Engineer: A lone tryptophan sits in the site on our target, a stress-response A/B barrel domain-containing protein.

The target sequence is: MNAKSTALAGLACLLTGCTTMRNSTTTEKPMIVHSVFFKLKHDKGSQAEAGFLAQAAELSGIPGVENFQTLKETSPKNNFDFGLSMEFADQAAYDGYNTHPDHVRFVQEVWLKEVVEFQEIDYVPIAD

The starting minibinder is: QLDFEADTAEELYNQLKSFLKKNGAYEEFLKELEKRGGKDPSSHNFVLALMFYYKVKKRLKAQ

In silico complex, binder last:
Amino acid sequence: MNAKSTALAGLACLLTGCTTMRNSTTTEKPMIVHSVFFKLKHDKGSQAEAGFLAQAAELSGIPGVENFQTLKETSPKNNFDFGLSMEFADQAAYDGYNTHPDHVRFVQEVWLKEVVEFQEIDYVPIAD
Amino acid sequence: QLDFEADTAEELYNQLKSFLKKNGAYEEFLKELEKRGGKDPSSHNFVLALMFYYKVKKRLKAQ
């Protein structure tokens, strides 16, 4: 008694081409990297510091935000303590983030009150 | 909450800028931008402009 197996992988090529021999094409997309470096007024290791970072992490839920990270600086090269890093597929996604009610509220209620110093730098990958 | 309605980020930034000019805070905003190494303020400076907007609003409410 032979069990029938349907082999879906490894399809043979036809005259027009073989889709299974093709890796997913890498689509070249402009990706905006939004980086923010900052210093908080809170004592290092305090609950207020952790609370700020938890509130900042909620920004990752805003539509269009990709690869969100909260980051701790480990080098004594500047006065910053932390960073945020996130990505957008294009300028429209970034603009939507900037003006989103949750972002505006975070700036008004949290950022303005708790951040002593910050710098923003935006990047795009250098590509051919 | 913002007191403006805008269809685009650029329009919203321009409303923030106009608010700062009307209330004598735009030069303070420009000085802070320059201190951070910024040039030619635009909608890319939305967060800084928004921070100044709320600082001015708070100042106006406090007598």

Analyst: Every structure and binding change here is computed, not measured. Residues numbered up to 63 are the binder's in this discussion, and higher ones are the target's.

Engineer: What about Gln1 to Asn, Leu12 to Glu and Leu50 to Thr? Gln1's backbone hydrogen-bonds to Gln108, Leu12 touches Thr99, and Leu50, in helix 3, rests against Val104 and Val107.

Analyst: Computed binding goes down sharply from the start, with no reliable placement of the binder. Polar replacements for the leucines probably sacrifice hydrophobic contact.

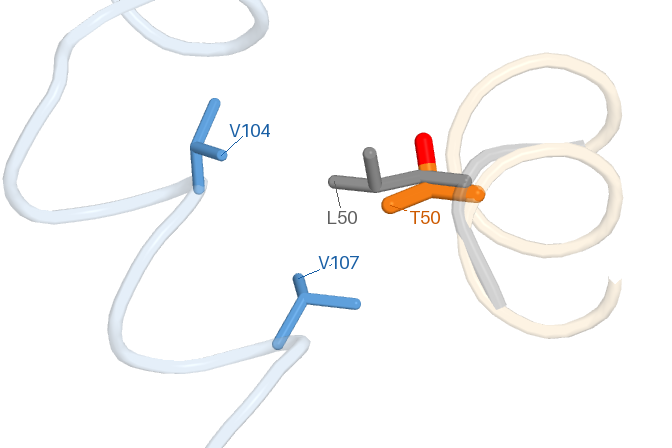
Leu50 to Thr on the earlier pose near Val104 and Val107, with the old side chain gray, the new orange and target residues blue. Throughout, dashed lines are the polar contacts of just the one model drawn; the description keeps to bonds found in a majority of the models.

Engineer: And Ala9 to Glu, Leu50 to Lys and Tyr54 to Leu? Ala9 touches Asp95, while Tyr54 lies against Val104 and hydrogen-bonds to Gln108.

Analyst: This candidate is far less likely to bind, by the model, and its position is uncertain. An acid beside Asp95 and a charge against valines could both hurt.

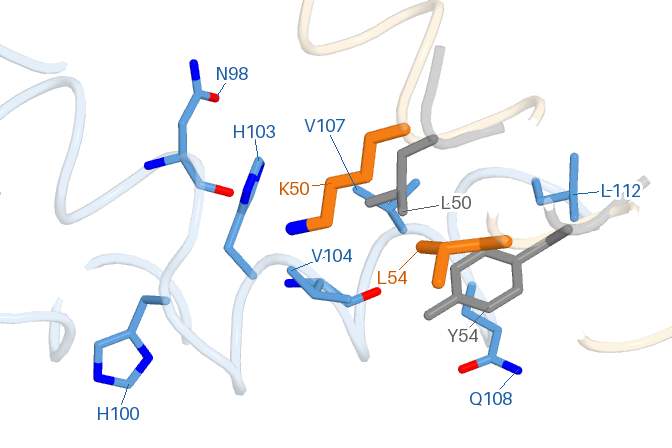
Leu50 to Lys and Tyr54 to Leu, overlaid near Val104, Val107 and Gln108.

Engineer: Leu2 to Val, Ala9 to Gly and Met51 to Val? Leu2 meets Val104, Ala9 meets Asp95, and Met51 reaches the tryptophan, Trp111, plus Leu112 and Phe118.

Analyst: That is expected to reduce affinity greatly, leaving no dependable pose. Valine may be too short for methionine's hydrophobic pocket.

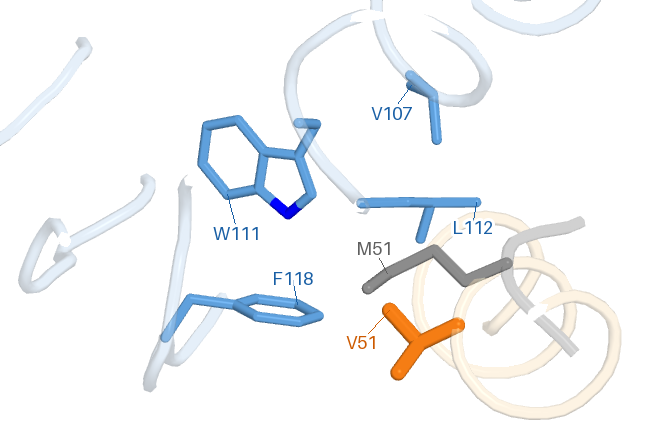
Met51 to Val beside Trp111, Leu112 and Phe118.

Engineer: How about Ala9 to Leu by Asp95, Leu50 to Ala by the valines, and Arg36 to Ile? Arg36 lies against Phe118 and hydrogen-bonds with its backbone and with Gln119.

Analyst: They are predicted to destabilize the complex severely, and no clear arrangement emerges. Alanine probably leaves a gap, and isoleucine's side chain cannot hydrogen-bond.

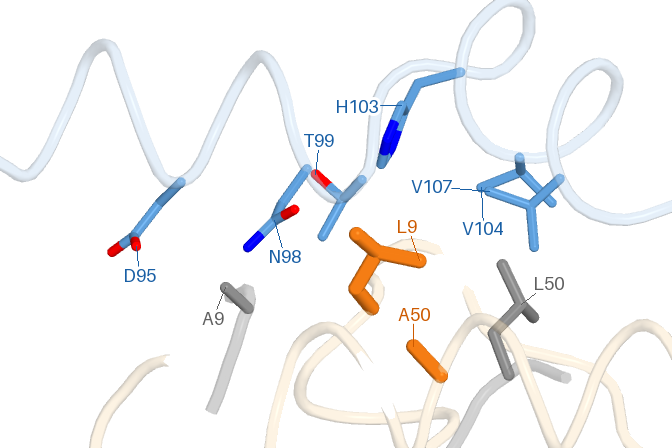
Ala9 to Leu and Leu50 to Ala, overlaid near Asp95, Val104 and Val107.

Engineer: Gln1 to Met, Leu12 to Phe and Met51 to Ser, where the originals meet Gln108, Thr99 and the Trp111 pocket?

Analyst: Computed binding goes far down, without a trustworthy pose. Small, polar serine seems a poor match for that pocket, though its effect isn't isolated.

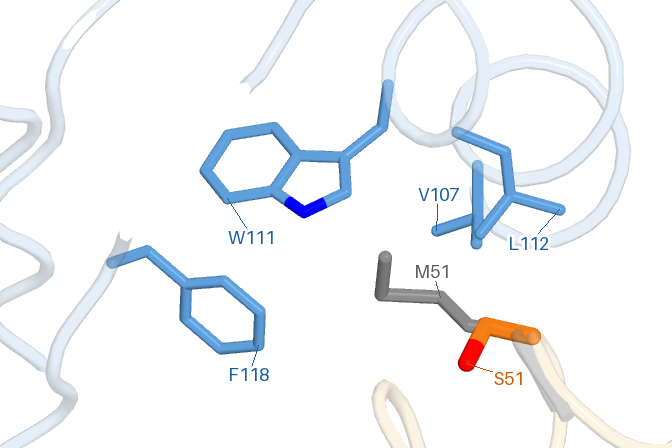
Met51 to Ser beside Trp111, Leu112 and Phe118.

Engineer: Ala9 to Asp, Leu48 to Ile and Leu50 to Ile? Ala9 touches Asp95, Leu48 grazes Phe118, and Leu50 covers the valines.

Analyst: The set is predicted to impair binding greatly, with placement unresolved. Aspartate may repel Asp95, and isoleucine's branching near the backbone may fit the helix less well.

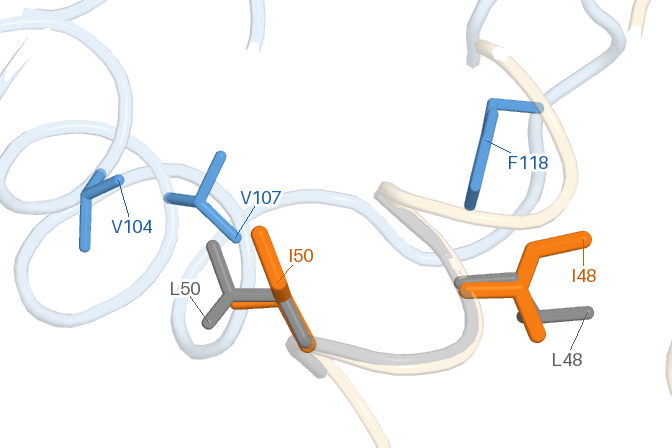
Leu50 to Ile and Leu48 to Ile, overlaid near Val104, Val107 and Phe118.

Engineer: What of Ser43 to Pro, His44 to Glu and Val47 to Thr? Loop residues Ser43 and His44 brush Asn98 and Gln91 respectively, and Val47 contacts Val107 and Phe118.

Analyst: This is expected to reduce affinity. Pro43 has no lasting contact, Thr47 keeps only Val107, and Glu44 sits near Asp122, suggesting charge repulsion.

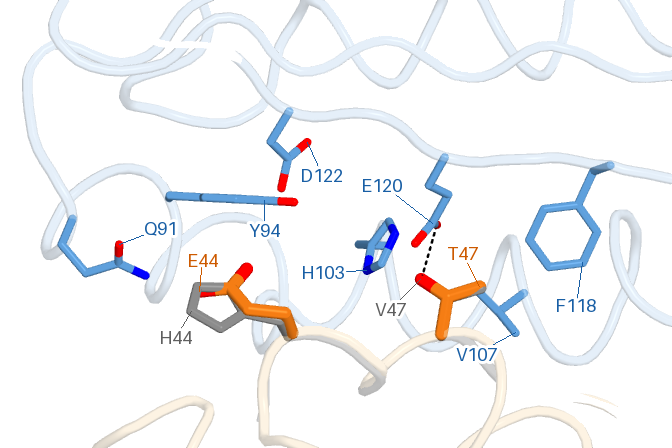
Val47 to Thr and His44 to Glu near Val107, Phe118 and Asp122.

Engineer: Gln1 to Arg, Val47 to Glu and Tyr54 to Val? Gln1 and Tyr54 both bond to Gln108, and Val47 meets Val107 and Phe118.

Analyst: By the model, it is much less likely to bind, and no pose is convincing. Burying glutamate and removing the aromatic ring are both plausible costs.

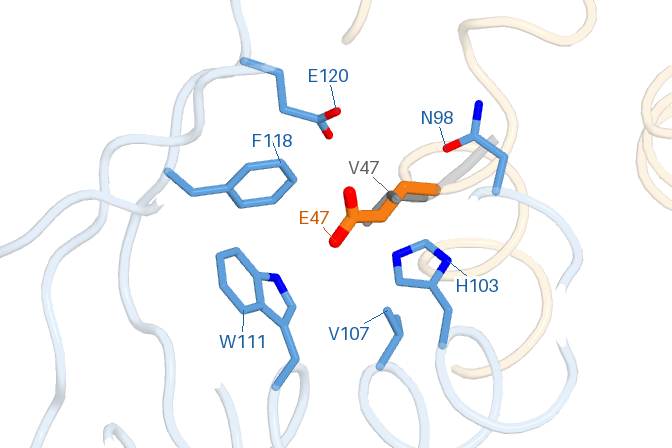
Val47 to Glu near Val107, Phe118 and Glu120.

Engineer: Arg36 to Lys and Leu48 to Met, both by Phe118, with Leu50 to Trp over the valines?

Analyst: Computed binding goes down. The binder shifts, Trp50 meets Val107 and Leu112, and Tyr54 gains Leu112. Lys36 and Met48 have no steady partners, while Phe46 loses Thr99, Val47 loses Val107 and Met51 loses Trp111. The bulky ring may displace the helix.

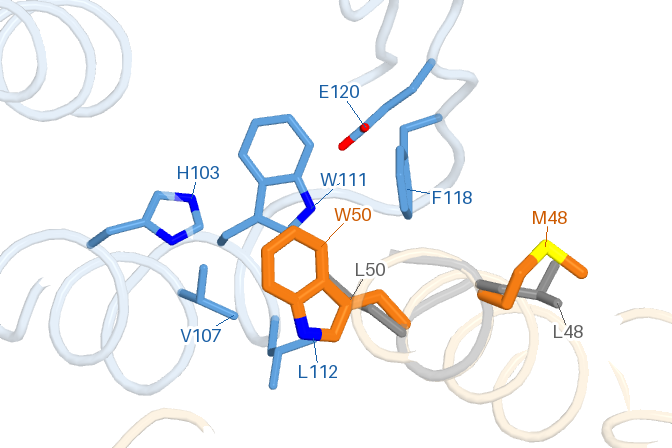
Leu50 to Trp and Leu48 to Met near Val107, Leu112 and Phe118, with the old binder overlaid on the new pose.

Engineer: Gln1 to Phe, Leu12 to Tyr and Leu48 to Met, at the contacts with Gln108, Thr99 and Phe118?

Analyst: Computed binding is about unchanged, so the start remains the running best. Phe1 loses the Gln108 bond and skims Pro101, Tyr12 keeps Thr99, and Met48 settles against Phe118. Gains and losses may cancel.

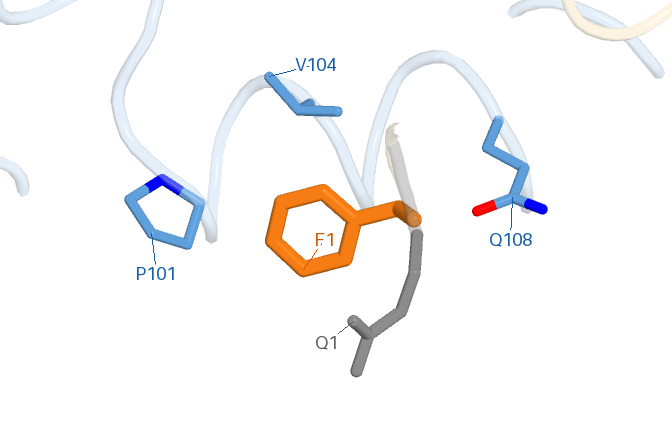
Gln1 to Phe near Pro101, Val104 and Gln108.

Engineer: Gln1 to Ala, Leu2 to Ile and Leu50 to Trp? Gln1 bonds to Gln108, and both leucines touch Val104.

Analyst: These are predicted to destabilize the complex greatly, with no credible placement. Tryptophan may again crowd the valines, and the accompanying substitutions presumably explain why it fares worse than before.

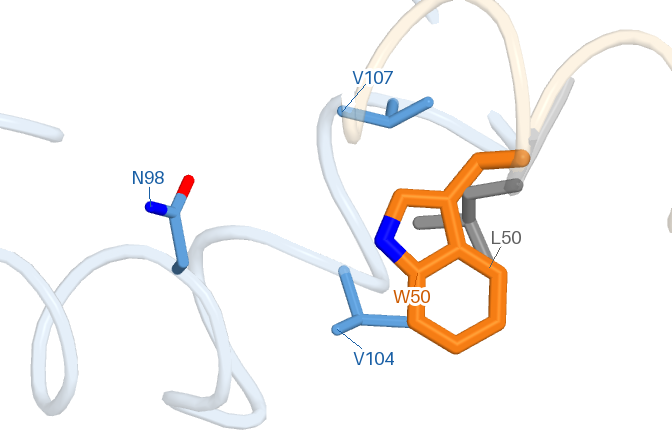
Leu50 to Trp near Asn98, Val104 and Val107.

Engineer: Leu2 to Gln and Leu50 to Tyr, both at Val104, with Ala9 to Leu at Asp95?

Analyst: They are expected to reduce affinity sharply, and the contacts cannot be read reliably. Larger residues at 9 and 50 may not fit.

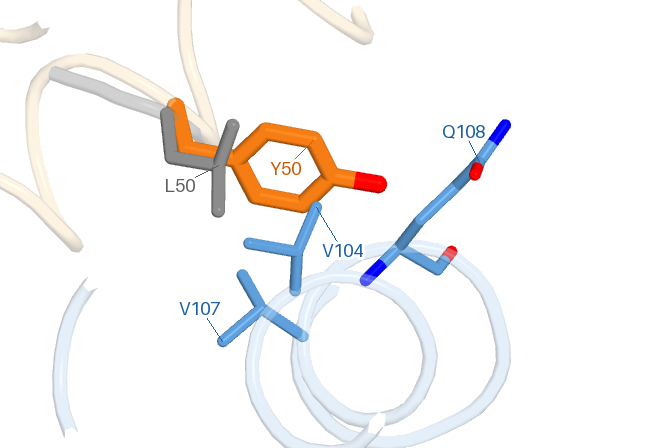
Leu50 to Tyr, overlaid near Val104, Val107 and Gln108.

Engineer: Leu12 to Trp, Arg36 to Ile and Tyr54 to Gln? Leu12 contacts Thr99, Arg36 holds Phe118 and Gln119, and Tyr54 spans Val104 and Gln108.

Analyst: This candidate is predicted to impair binding. Trp12 leaves Thr99, Ile36 only grazes Gln119, and Gln54 touches just Gln108, without the hydrogen bond. Phe46 gains His103, but Lys55 loses Leu112. Reduced hydrophobic coverage is a likely cause.

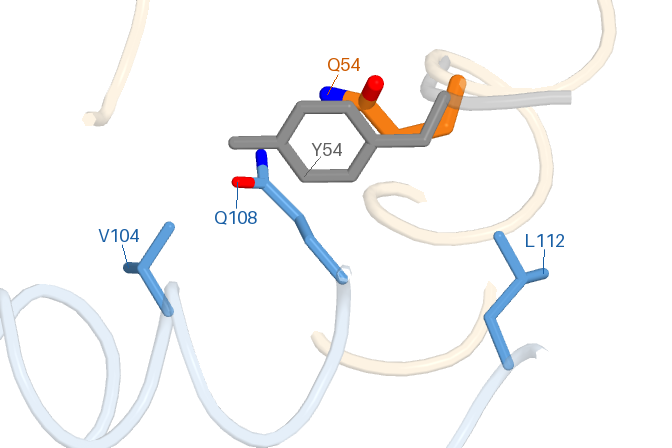
Tyr54 to Gln near Val104, Gln108 and Leu112.

Engineer: Ser43 to Pro, Tyr54 to Phe and Lys55 to Leu? Ser43 brushes Asn98, Tyr54 spans Val104 and Gln108, and Lys55 leans on Leu112.

Analyst: Computed binding goes up, making this the running best. Phe54 keeps both partners without the hydrogen bond, and Leu55 keeps Leu112. Pro43 has no steady contact, and Phe46 loses Val104. Leucine probably suits Leu112 better than lysine does, but no substitution earns sole credit.

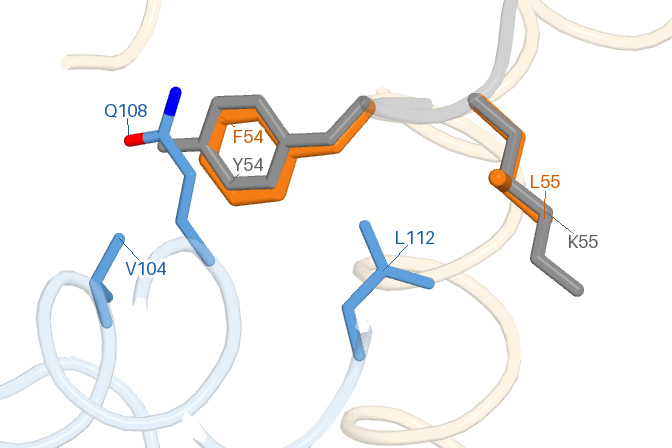
Tyr54 to Phe and Lys55 to Leu near Val104, Gln108 and Leu112.

Engineer: On that design, what about Gln15 to Lys, Ala49 to Ile and Lys61 to Glu? None of the originals consistently touches the target.

Analyst: They are expected to enhance affinity, and all join the running best. The replacements make no steady contact either, so the interface doesn't explain the gain.

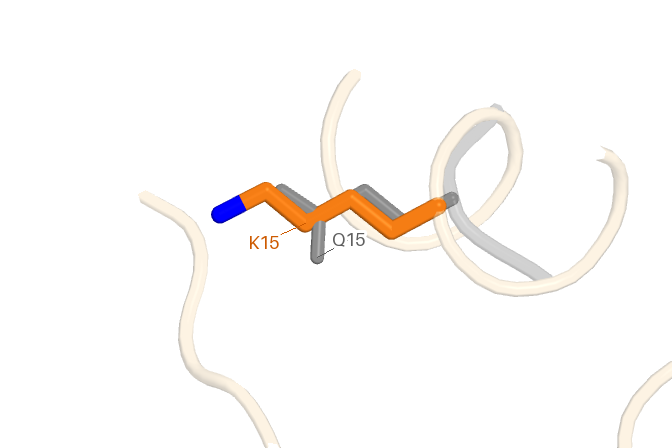
Gln15 to Lys, with no target residue close enough to draw.

Engineer: Leu2 to Gly, Ala9 to Glu and Leu55 to Val, at the contacts with Val104, Asp95 and Leu112?

Analyst: By the model, this is far less likely to bind than the running best. Gly2 loses Val104, although Phe4 picks it up, Phe46 gains His103 and Val55 keeps Leu112. Glu9 hydrogen-bonds to Asn98 but presses against Asp95, where repulsion may outweigh that bond.

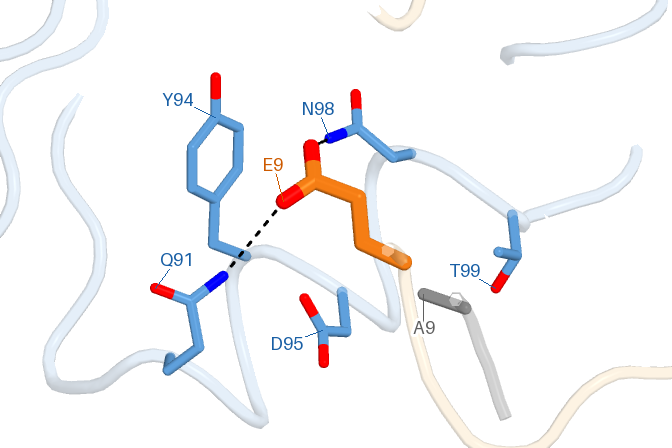
Ala9 to Glu near Asp95, Asn98 and Thr99.

Engineer: Pro41 to Phe, Val47 to Thr, Leu48 to Glu and Phe52 to Ala? Val47 now contacts Phe118 and Glu120, Leu48 grazes Phe118, and the others lack steady target partners.

Analyst: The combination is predicted to improve binding and becomes the running best. Thr47 nestles against Val107, Trp111 and Phe118 and hydrogen-bonds to Glu120. Glu48 lies on Phe118 despite nearby Glu120, while Phe41 and Ala52 stay off the interface. Pro43's backbone bonds to Tyr94 and Asn98, and His44 bonds to Asp122, though Arg36 loses Phe118 and Phe46 loses Thr99. The new hydrogen bonds may drive the gain. Thr47 also appears in the losing candidate with Glu44, so any benefit seems to depend on context.

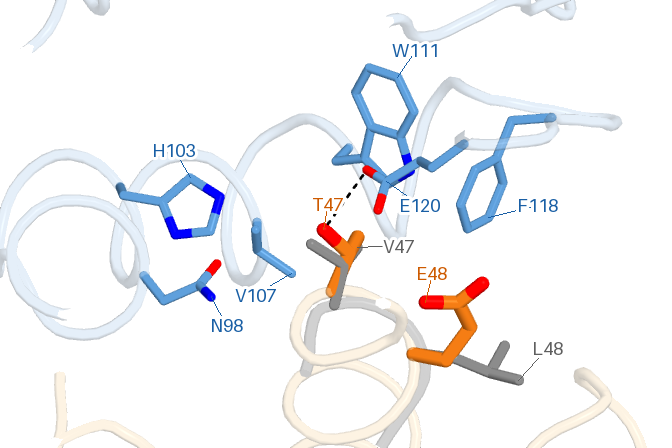
Val47 to Thr and Leu48 to Glu near Val107, Trp111, Phe118 and Glu120.

Engineer: Which design is best overall?

Analyst: That one, which is far more likely to bind than the start, by the model. It carries Lys15, Phe41, Pro43, Thr47, Glu48, Ile49, Ala52, Phe54, Leu55 and Glu61.

Its sequence is: QLDFEADTAEELYNKLKSFLKKNGAYEEFLKELEKRGGKDFSPHNFTEILMAYFLVKKRLEAQ

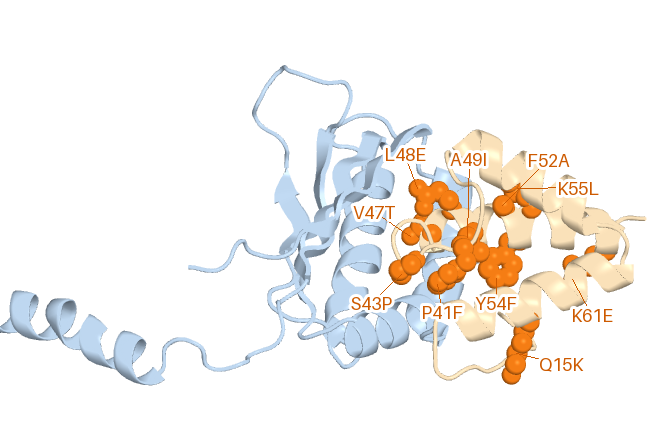
The final complex, with the target pale blue, the binder pale orange and substituted side chains as orange spheres.

Engineer: What does this target want from a binder?

Analyst: The predictions favor a largely hydrophobic face on helix 3: leucine at 50 over Val104 and Val107, long, flexible methionine at 51 against Trp111, Leu112 and Phe118, an aromatic ring at 54, and leucine at 55 on Leu112. Alongside it, they favor hydrogen bonds from Thr47, His44 and the backbone at 43, with leucine kept at 2 and small alanine at 9.

They disfavor reshaping Leu50, shortening Met51, putting charges against the target's valines, and placing acids at 9 or 44, near Asp95 and Asp122. Every candidate combines substitutions, so each single-position preference remains an inference.